# Fitting an antibody to SH3 domain-binding glutamic acid-rich-like protein

The target is the SH3 domain-binding glutamic acid-rich-like protein of birds (Neognathae). The site covers the end of a helix, the loop and strand that follow it, and the C-terminal tail. All structures and binding effects here are model predictions, not experimental findings.

Target sequence: MVIRVFVASSSGSVAIKKRQQDVVRFLEANRIEFEEVDITMSEEKRQWMYKNIPEDRQPAQGNPLPPQIFSDDRYCGDYDGFFESKESNTVFSFLGLKPSLASKES

Starting antibody Fv: VH: QITLKESGPTLVKPTQTLTLTCTFSGFSLSTGGIGISWIRQPPGKALEWLASIIKKIPNVYNPSLKSRLTVTKDTSKNQVVLTMTNMDPVDTATYYCARIGRHGFHYWGQGTLVTVSS VL: DIQMTQSPSSLSTSVGDRVTITCRASQDISNNLAWYQQKPGKAPKLLIYDATSLQSGVASRFSGSGSGTDFTFTISSLQPEDVATYFCQQLYSLRLTFGQGTKLEIK

Predicted complex (target, then binder):
């Protein structure tokens, strides 16, 4: 099983950059193995991301924004889902991992 | 295949600085969520974690030794370097490098005994 | 920092006996605990991760239990090759700490 975080490395949005960074730093601090998938210069990777988000979780308008989190081909969620899972102490389940307590020391 | 190996001096005089190199293969520190740690063990005594380096977060050091420890990496050579200042005979130990991941230390180097003596 | 208190410090018992070693954390670490075996002159070997999960290639006579602050490592039937020192280690904090070890010998 491989956790993949879809990111845009050249995003002009400060908010998107911060959200991507928050996800990545959390995974690193908890030693959760993952790969970053940079969609900035890959139409193929961007289209894969769009296609593999379930229709009922797509945004009402426009395209899904990074970060987007997958476990293999299974969609875990976006930043809001990730943030909510941290707040409710369910982030390991959100990622498809064995339940545990996340470290507050990063 | 994942391997790690420690190299450096085996004899150091008190007050000198110890520099040890961990050379590893079969994985990259560019992979998220994994890193290299240094652990030592005085003869017949407990394991003591010294430091960890994980790519996207600040290096972590044992608080009781923090002023004496520095870890650095050279990703082009697959190496991590430990520097420990002001060595003392009580620092005589086997020094290990090991890969740190979610489940702990599955992959270790063979260790190198460093003796601190005049 | 999280202190790991391991008990007993040494143990001498007979082949075939059940061995129990305990480890206590100074705070709740959930299941973030590993157990290692170390034979003289060798690096430690990971036996148990996530408190209860057996590492691949490790004999089924080894097991771990517990969560929170109190953890137990068990050898169901001691074998001659199990003579070693055993360590617990918390993995909750990035500042990793080990128990002081338990030296296991055969009578």
């Amino acid at each position: 099983m491989v956790i993949r975080v879809f990111v845009a490395s050249s995003s002009g949005s400060v908010a998107i950059k911060k959200r991507q960074q928050d996800v990545v730093r959390f995974l690193e601090a908890n030693r959760i193995e993952f790969e970053e998938v940079d969609i900035t210069m890959s139409e193929e990777k961007r289209q894969w991301m769009y296609k593999n988000i379930p229709e009922d979780r797509q945004p009402a308008q426009g395209n899904p924004l990074p970060p987007q989190i997958f476990s293999d081909d299974r969609y875990c969620g976006d930043y809001d889902g990730f943030f909510e899972s941290k707040e409710s102490n369910t982030v390991f389940s959100f990622l498809g991992l064995k339940p545990s307590l996340a470290s507050k020391e990063s | 295949q994942i391997t790690l190996k420690e190299s450096g001096p085996t004899l150091v005089k008190p007050t000198q600085t110890l520099t040890l190199t961990c050379t590893f293969s079969g994985f990259s520190l560019s992979t998220g969520g994994i890193g290299i740690s240094w652990i030592r063990q005085p003869p017949g005594k407990a394991l003591e974690w010294l430091a960890s380096i994980i790519k996207k977060i600040p290096n972590v050091y044992n608080p009781s030794l923090k002023s004496r420890l520095t870890v650095t990496k050279d990703t082009s050579k697959n190496q991590v370097v430990l520097t420990m200042t002001n060595m003392d005979p009580v620092d005589t130990a086997t020094y290990y490098c090991a890969r740190i991941g979610r489940h702990g230390f599955h992959y270790w180097g063979q260790g190198t005994l460093v003796t601190v003596s005049s | 920092d999280i202190q790991m208190t391991q008990s007993p410090s040494s143990l001498s018992t007979s082949v075939g006996d059940r061995v129990t070693i305990t480890c206590r954390a100074s705070q709740d670490i959930s299941n973030n605990l590993a157990w290692y075996q170390q034979k003289p002159g060798k690096a430690p070997k990971l036996l148990i991760y996530d408190a209860t999960s057996l590492q691949s290639g490790v004999a089924s006579r080894f097991s771990g239990s517990g969560s929170g602050t109190d953890f137990t490592f068990t050898i169901s039937s001691l074998q001659p090759e199990d003579v070693a020192t055993y360590f617990c280690q918390q993995l909750y904090s990035l500042r990793l700490t080990f128990g002081q070890g338990t030296k296991l010998e055969i009578k």

Binder residues carry H: for the heavy chain or L: for the light chain, and target residues have no prefix. Numbering is sequential along each chain.

## The central loop and its flanks

Round 1, glutamine in place of H:Arg102: a large predicted regression from the starting design. In CDR-H3, the arginine rests against Arg31 and Phe92 and hydrogen-bonds to Ser100 and the backbones of Asn30 and Arg31. With glutamine, no reliable complex emerges, suggesting that arginine's reach and hydrogen-bond donors outweigh any repulsion from Arg31.

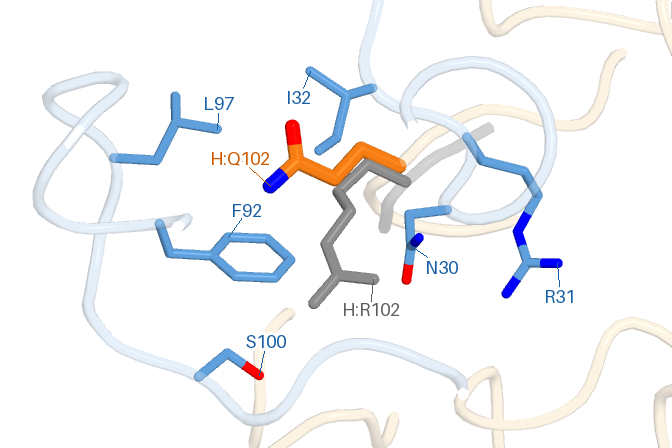
Glutamine (new, orange) in place of H:Arg102 (old, gray), with target residues including Asn30, Arg31, Phe92 and Ser100 in blue. In every panel, a dashed line is a polar contact in that particular model; a bond that most other predictions lack is treated as absent in the text.

In round 2, the variant with aspartate in place of L:Asn32 shows poorer predicted binding. This CDR-L1 position trades a hydrogen bond to Ser100 for a salt bridge with Lys104. Meanwhile H:Arg102 loses Ser100 and L:Tyr92 loses Leu101, apparently costing more than the bridge repays.

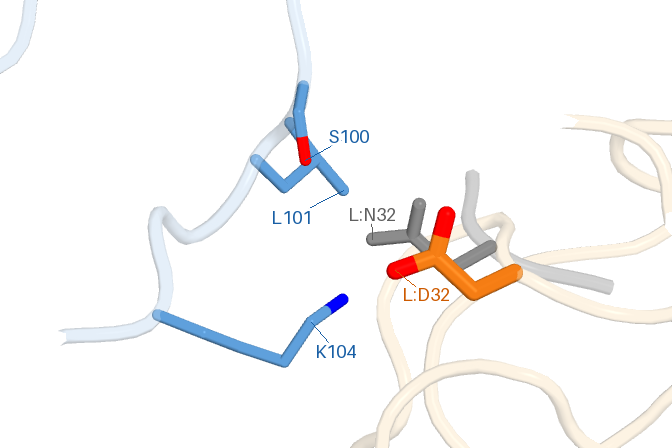
Aspartate in place of L:Asn32, with Ser100, Leu101 and Lys104.

Round 3 puts tyrosine in place of H:Ile54 and isoleucine in place of H:Val60, both in CDR-H2, and predicted affinity rises sharply. Tyrosine keeps the contact with Glu28 and hydrogen-bonds to Arg31, which H:Ile54 simply lay against. H:Lys55 gains bonds to Glu28 and Glu36, although H:Thr31 and H:Arg102 give up contacts. H:60 has no lasting target contact before or after, so the ring is the likelier cause, though it is not tested alone. Both changes are carried forward.

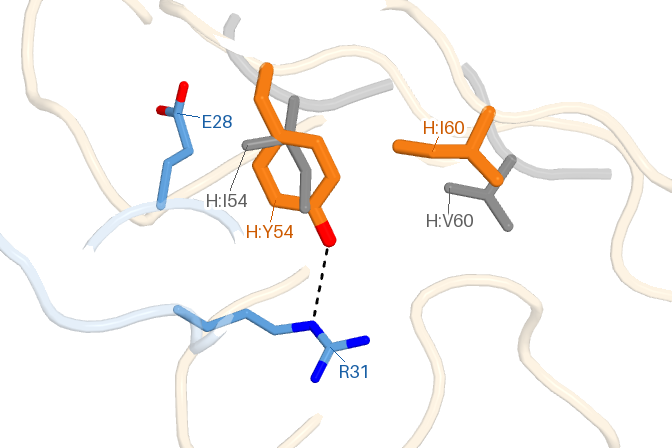
Tyrosine in place of H:Ile54 and isoleucine in place of H:Val60, with Glu28 and Arg31.

Here is what glutamate in place of H:Ile100 and tryptophan in place of L:Leu94 do in round 4: they greatly lower predicted affinity. The original side chains sit against Arg31 and Ala29 respectively, whereas the variant cannot be placed reliably. Burying a charge or crowding the helix end could be responsible.

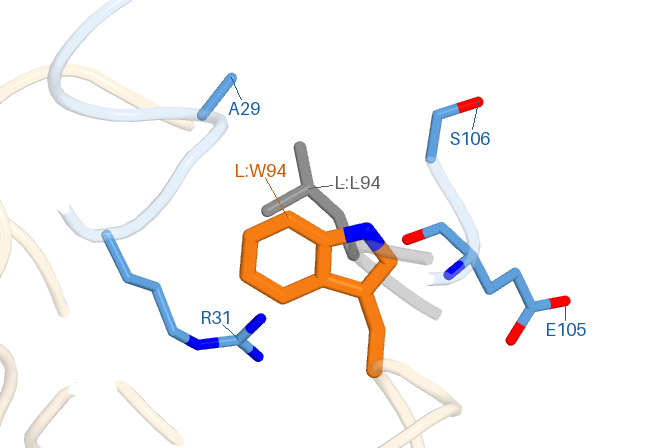
Tryptophan in place of L:Leu94, with Ala29, Arg31 and Glu105.

Round 5, aspartate in place of L:Asn32 on the updated binder: a large predicted regression from the best design so far. Asparagine here only grazes Ser100 and Leu101. Aspartate again pairs with Lys104, while H:Arg102 loses Ser100 and L:Tyr92 loses Ser103. The charge may draw the tail away from its other partners.

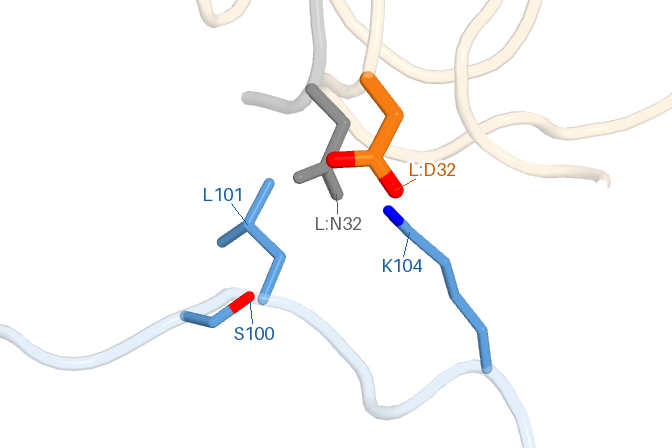
Aspartate in place of L:Asn32, with Ser100, Leu101 and Lys104.

## The helix around Glu28

In round 6, the variant with arginine in place of H:Gly33 and asparagine in place of L:Leu96 shows much poorer predicted binding. The glycine backbone, in CDR-H1, hydrogen-bonds to Glu28, and the leucine brushes Arg31. No convincing binding arrangement remains, perhaps because arginine lacks room, though either change could contribute.

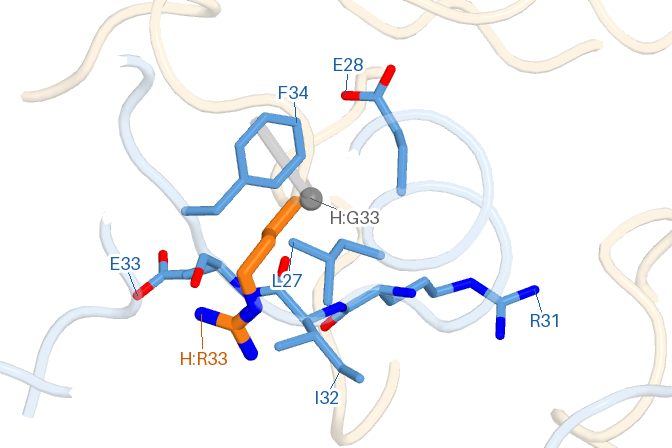
Arginine in place of H:Gly33, overlaid on the earlier pose, with Glu28, Arg31 and Phe34.

With tryptophan in place of H:Tyr54 and aspartate in place of H:His106, predicted affinity goes up in round 7. Tryptophan gives up the hydrogen bond to Arg31 but lies against both Arg31 and Glu28. H:Thr31 regains Glu33, and H:Arg102 recovers backbone bonding to Arg31. A broad ring plausibly suits arginine's flat guanidinium group. Neither residue at H:106 steadily contacts the target, but an indirect effect is possible. Both changes are kept.

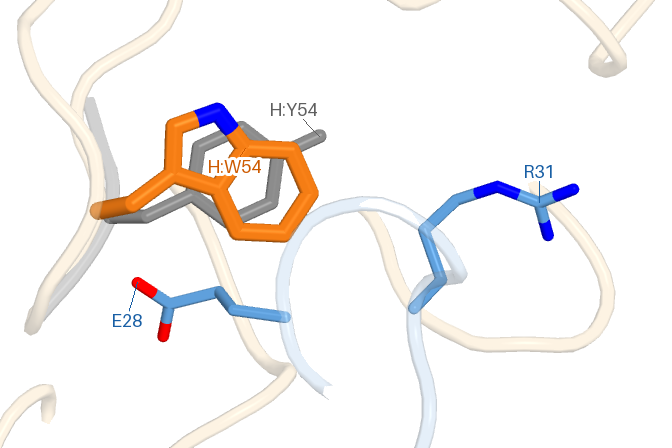
Tryptophan in place of H:Tyr54, with Glu28 and Arg31.

Round 8, asparagine in place of H:Ile57 and aspartate in place of L:Asn31: a predicted step back from the best design so far. H:Asn57 retains the contacts with Arg25 and Glu28 and adds a hydrogen bond to the Arg25 backbone. However, L:Asp31 loses the bond to Ser100, and L:Tyr92 slips off Leu101. Losses at the tail may outweigh the gain at the helix.

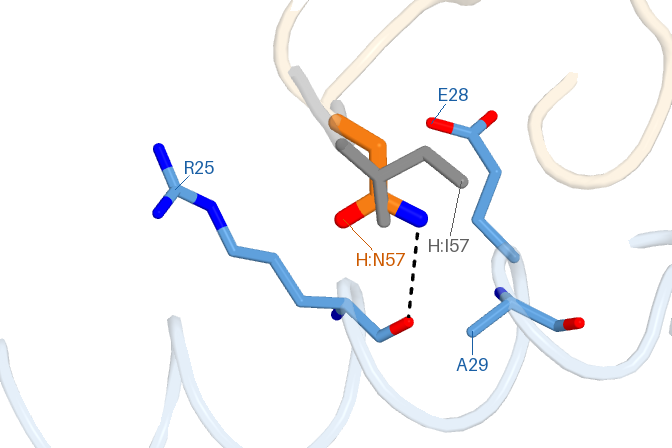
Asparagine in place of H:Ile57, with Arg25, Glu28 and Ala29.

## The tail and the neighbouring loop

In round 9, the variant with glycine in place of H:Lys55 and asparagine in place of L:Tyr92 shows far weaker predicted binding. The lysine forms a salt bridge with Glu36, while the tyrosine, in CDR-L3, covers Leu101 and Ser103. The variant's placement is uncertain, possibly reflecting a looser CDR-H2 backbone, the missing ring, or both.

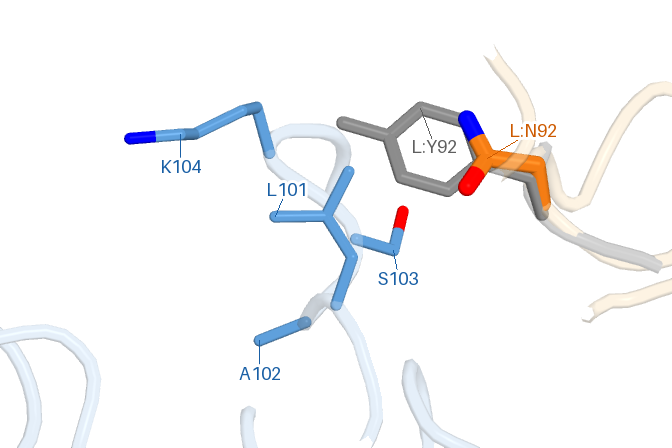
Asparagine in place of L:Tyr92, overlaid on the earlier pose, with Leu101 and Ser103.

Round 10 puts aspartate in place of H:Arg102, which steeply lowers predicted affinity. An acid might seem a natural partner for Arg31, yet no dependable complex forms. Aspartate is probably too short to span Asn30, Phe92 and Ser100, and its side chain cannot donate hydrogen bonds as arginine does.

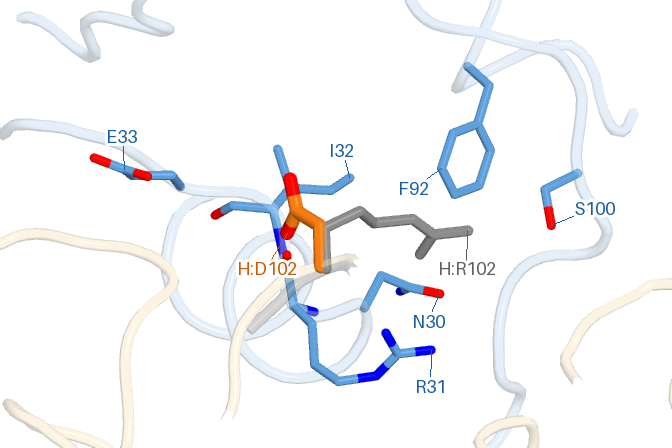
Aspartate in place of H:Arg102, overlaid on the earlier pose, with Asn30, Arg31, Phe92 and Ser100.

Round 11, aspartate in place of L:Ser93: essentially no predicted difference from the best design so far. Serine's hydrogen bond to Glu105 disappears without replacement, so that bond near the tail's tip seems to contribute little. Serine stays.

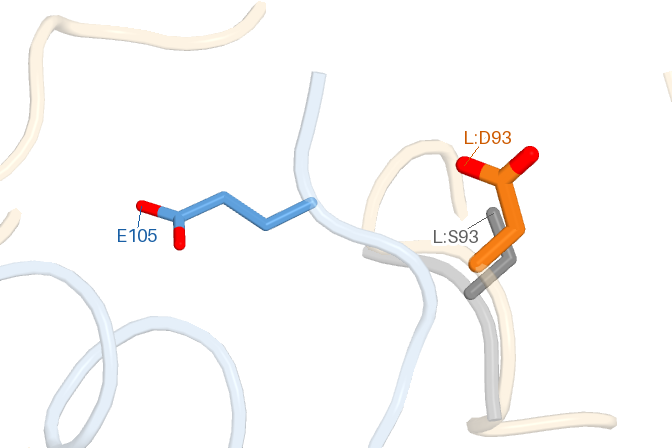
Aspartate in place of L:Ser93, with Glu105.

## Across the site, from strand to tail

Here is what valine in place of H:Gly33 and asparagine in place of L:Leu94 do in round 12: they sharply reduce predicted affinity. The original residues meet Glu28 and Ala29, and the variant finds no trustworthy fit. Together with rounds 4 and 6, this suggests tight space at H:33 and a preference for a medium hydrophobic residue at L:94, although neither is changed alone.

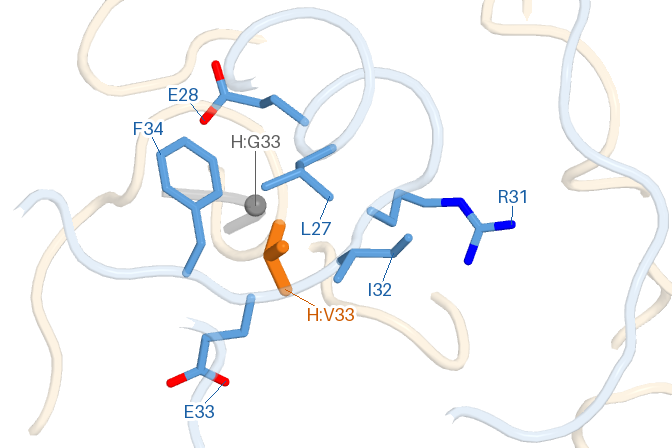
Valine in place of H:Gly33, overlaid on the earlier pose, with Glu28, Arg31 and Phe34.

Round 13, alanine in place of H:Lys55 and phenylalanine in place of H:Lys56: predicted binding about level with the best design so far. The salt bridges to Glu36 vanish, as does the H:Ile57 backbone bond to Glu28. Phenylalanine lies against Val24, Glu28, Phe34 and Glu36, as lysine did. Either the ring compensates or the bridges matter little. Neither change is kept.

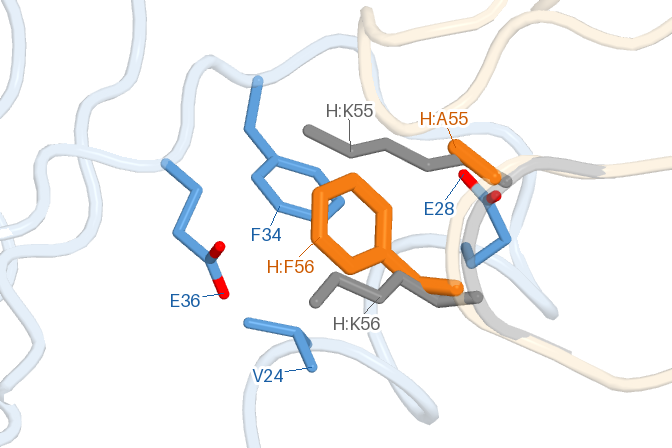
Alanine in place of H:Lys55 and phenylalanine in place of H:Lys56, with Val24, Glu28, Phe34 and Glu36.

In round 14, the variant with aspartate in place of H:Gly104 and tyrosine in place of L:Arg95 shows much poorer modelled binding. The original residues only skim Arg31 and Glu105 respectively, so the contacts do not explain why the variant lacks a well-defined complex.

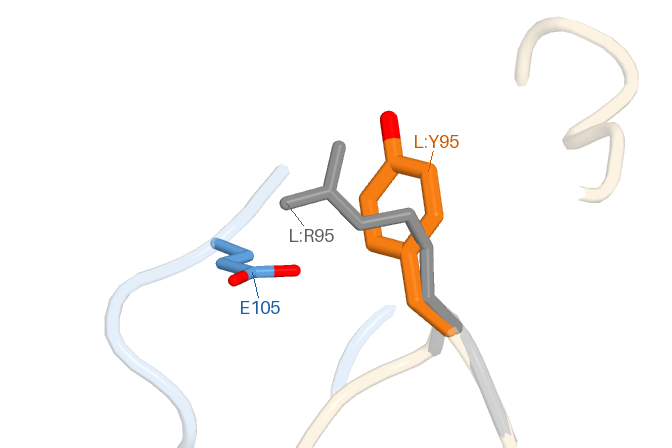
Tyrosine in place of L:Arg95, overlaid on the earlier pose, with Glu105.

With asparagine in place of H:Arg102 and phenylalanine in place of L:Tyr92, predicted affinity falls steeply in round 15. Arginine's network gives way to contact with Leu101 alone. Phenylalanine merely grazes Arg31, Ser103 and Lys104, and L:Ser30 and L:Asn31 lose their hold on the tail. Rounds 1 and 10 suggest that losing arginine could suffice, leaving the value of the tyrosine hydroxyl unresolved.

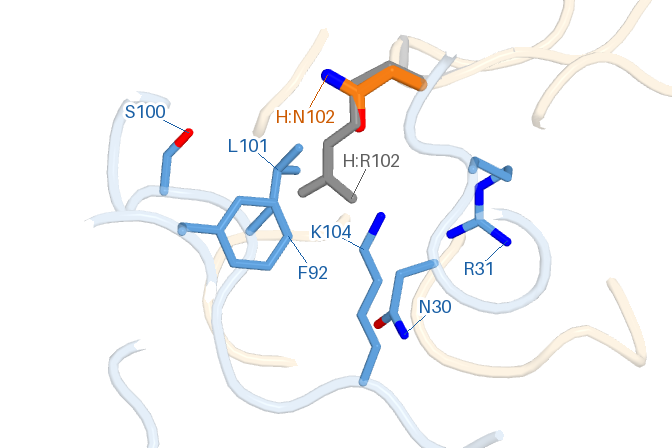
Asparagine in place of H:Arg102, with Asn30, Arg31, Phe92, Ser100 and Leu101.

Round 16 puts tyrosine in place of H:Lys56, which raises predicted affinity. The ring keeps the contacts with Val24, Glu28, Phe34 and Glu36, and a hydrogen bond to Glu36 replaces the salt bridge. Elsewhere L:Ser53 gains a bond to Lys98, while H:Lys55 loses Glu36 and L:Ser93 loses Glu105. A ring with a polar tip seems to suit this partly hydrophobic, partly acidic patch. The change is kept.

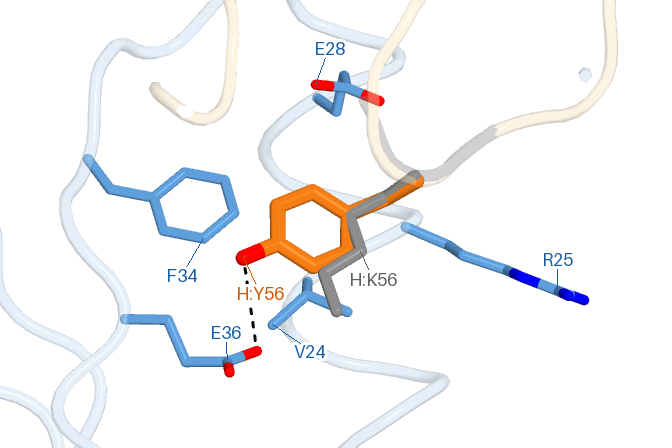
Tyrosine in place of H:Lys56, with Val24, Glu28, Phe34 and Glu36.

## The whole interface

The best design overall carries H:Trp54, H:Tyr56, H:Ile60 and H:Asp106. Its interface is modelled with confidence, and it is predicted to bind far better than the start.

Final sequence: VH: QITLKESGPTLVKPTQTLTLTCTFSGFSLSTGGIGISWIRQPPGKALEWLASIWKYIPNIYNPSLKSRLTVTKDTSKNQVVLTMTNMDPVDTATYYCARIGRHGFDYWGQGTLVTVSS VL: DIQMTQSPSSLSTSVGDRVTITCRASQDISNNLAWYQQKPGKAPKLLIYDATSLQSGVASRFSGSGSGTDFTFTISSLQPEDVATYFCQQLYSLRLTFGQGTKLEIK

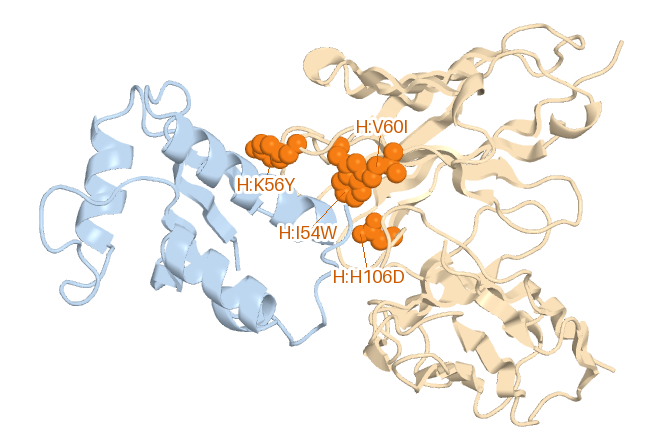
The final complex, with the target pale blue, the binder pale orange and side chains that differ from the start as orange spheres.

The predictions favor arginine at H:102, reaching from the Arg31 loop to Phe92 and Ser100. They also favor aromatics in CDR-H2: tyrosine at H:56 beside Val24, Phe34 and Glu36, and probably tryptophan at H:54 against Glu28 and Arg31. Paired changes tentatively support keeping glycine at H:33, aliphatic side chains at H:100 and L:94, tyrosine at L:92 and asparagine at L:31.

They disfavor shorter polar residues at H:102 and aspartate at L:32, where neutral asparagine fares better. On this target, a new salt bridge is not expected to help if it disturbs the surrounding packing and hydrogen bonds.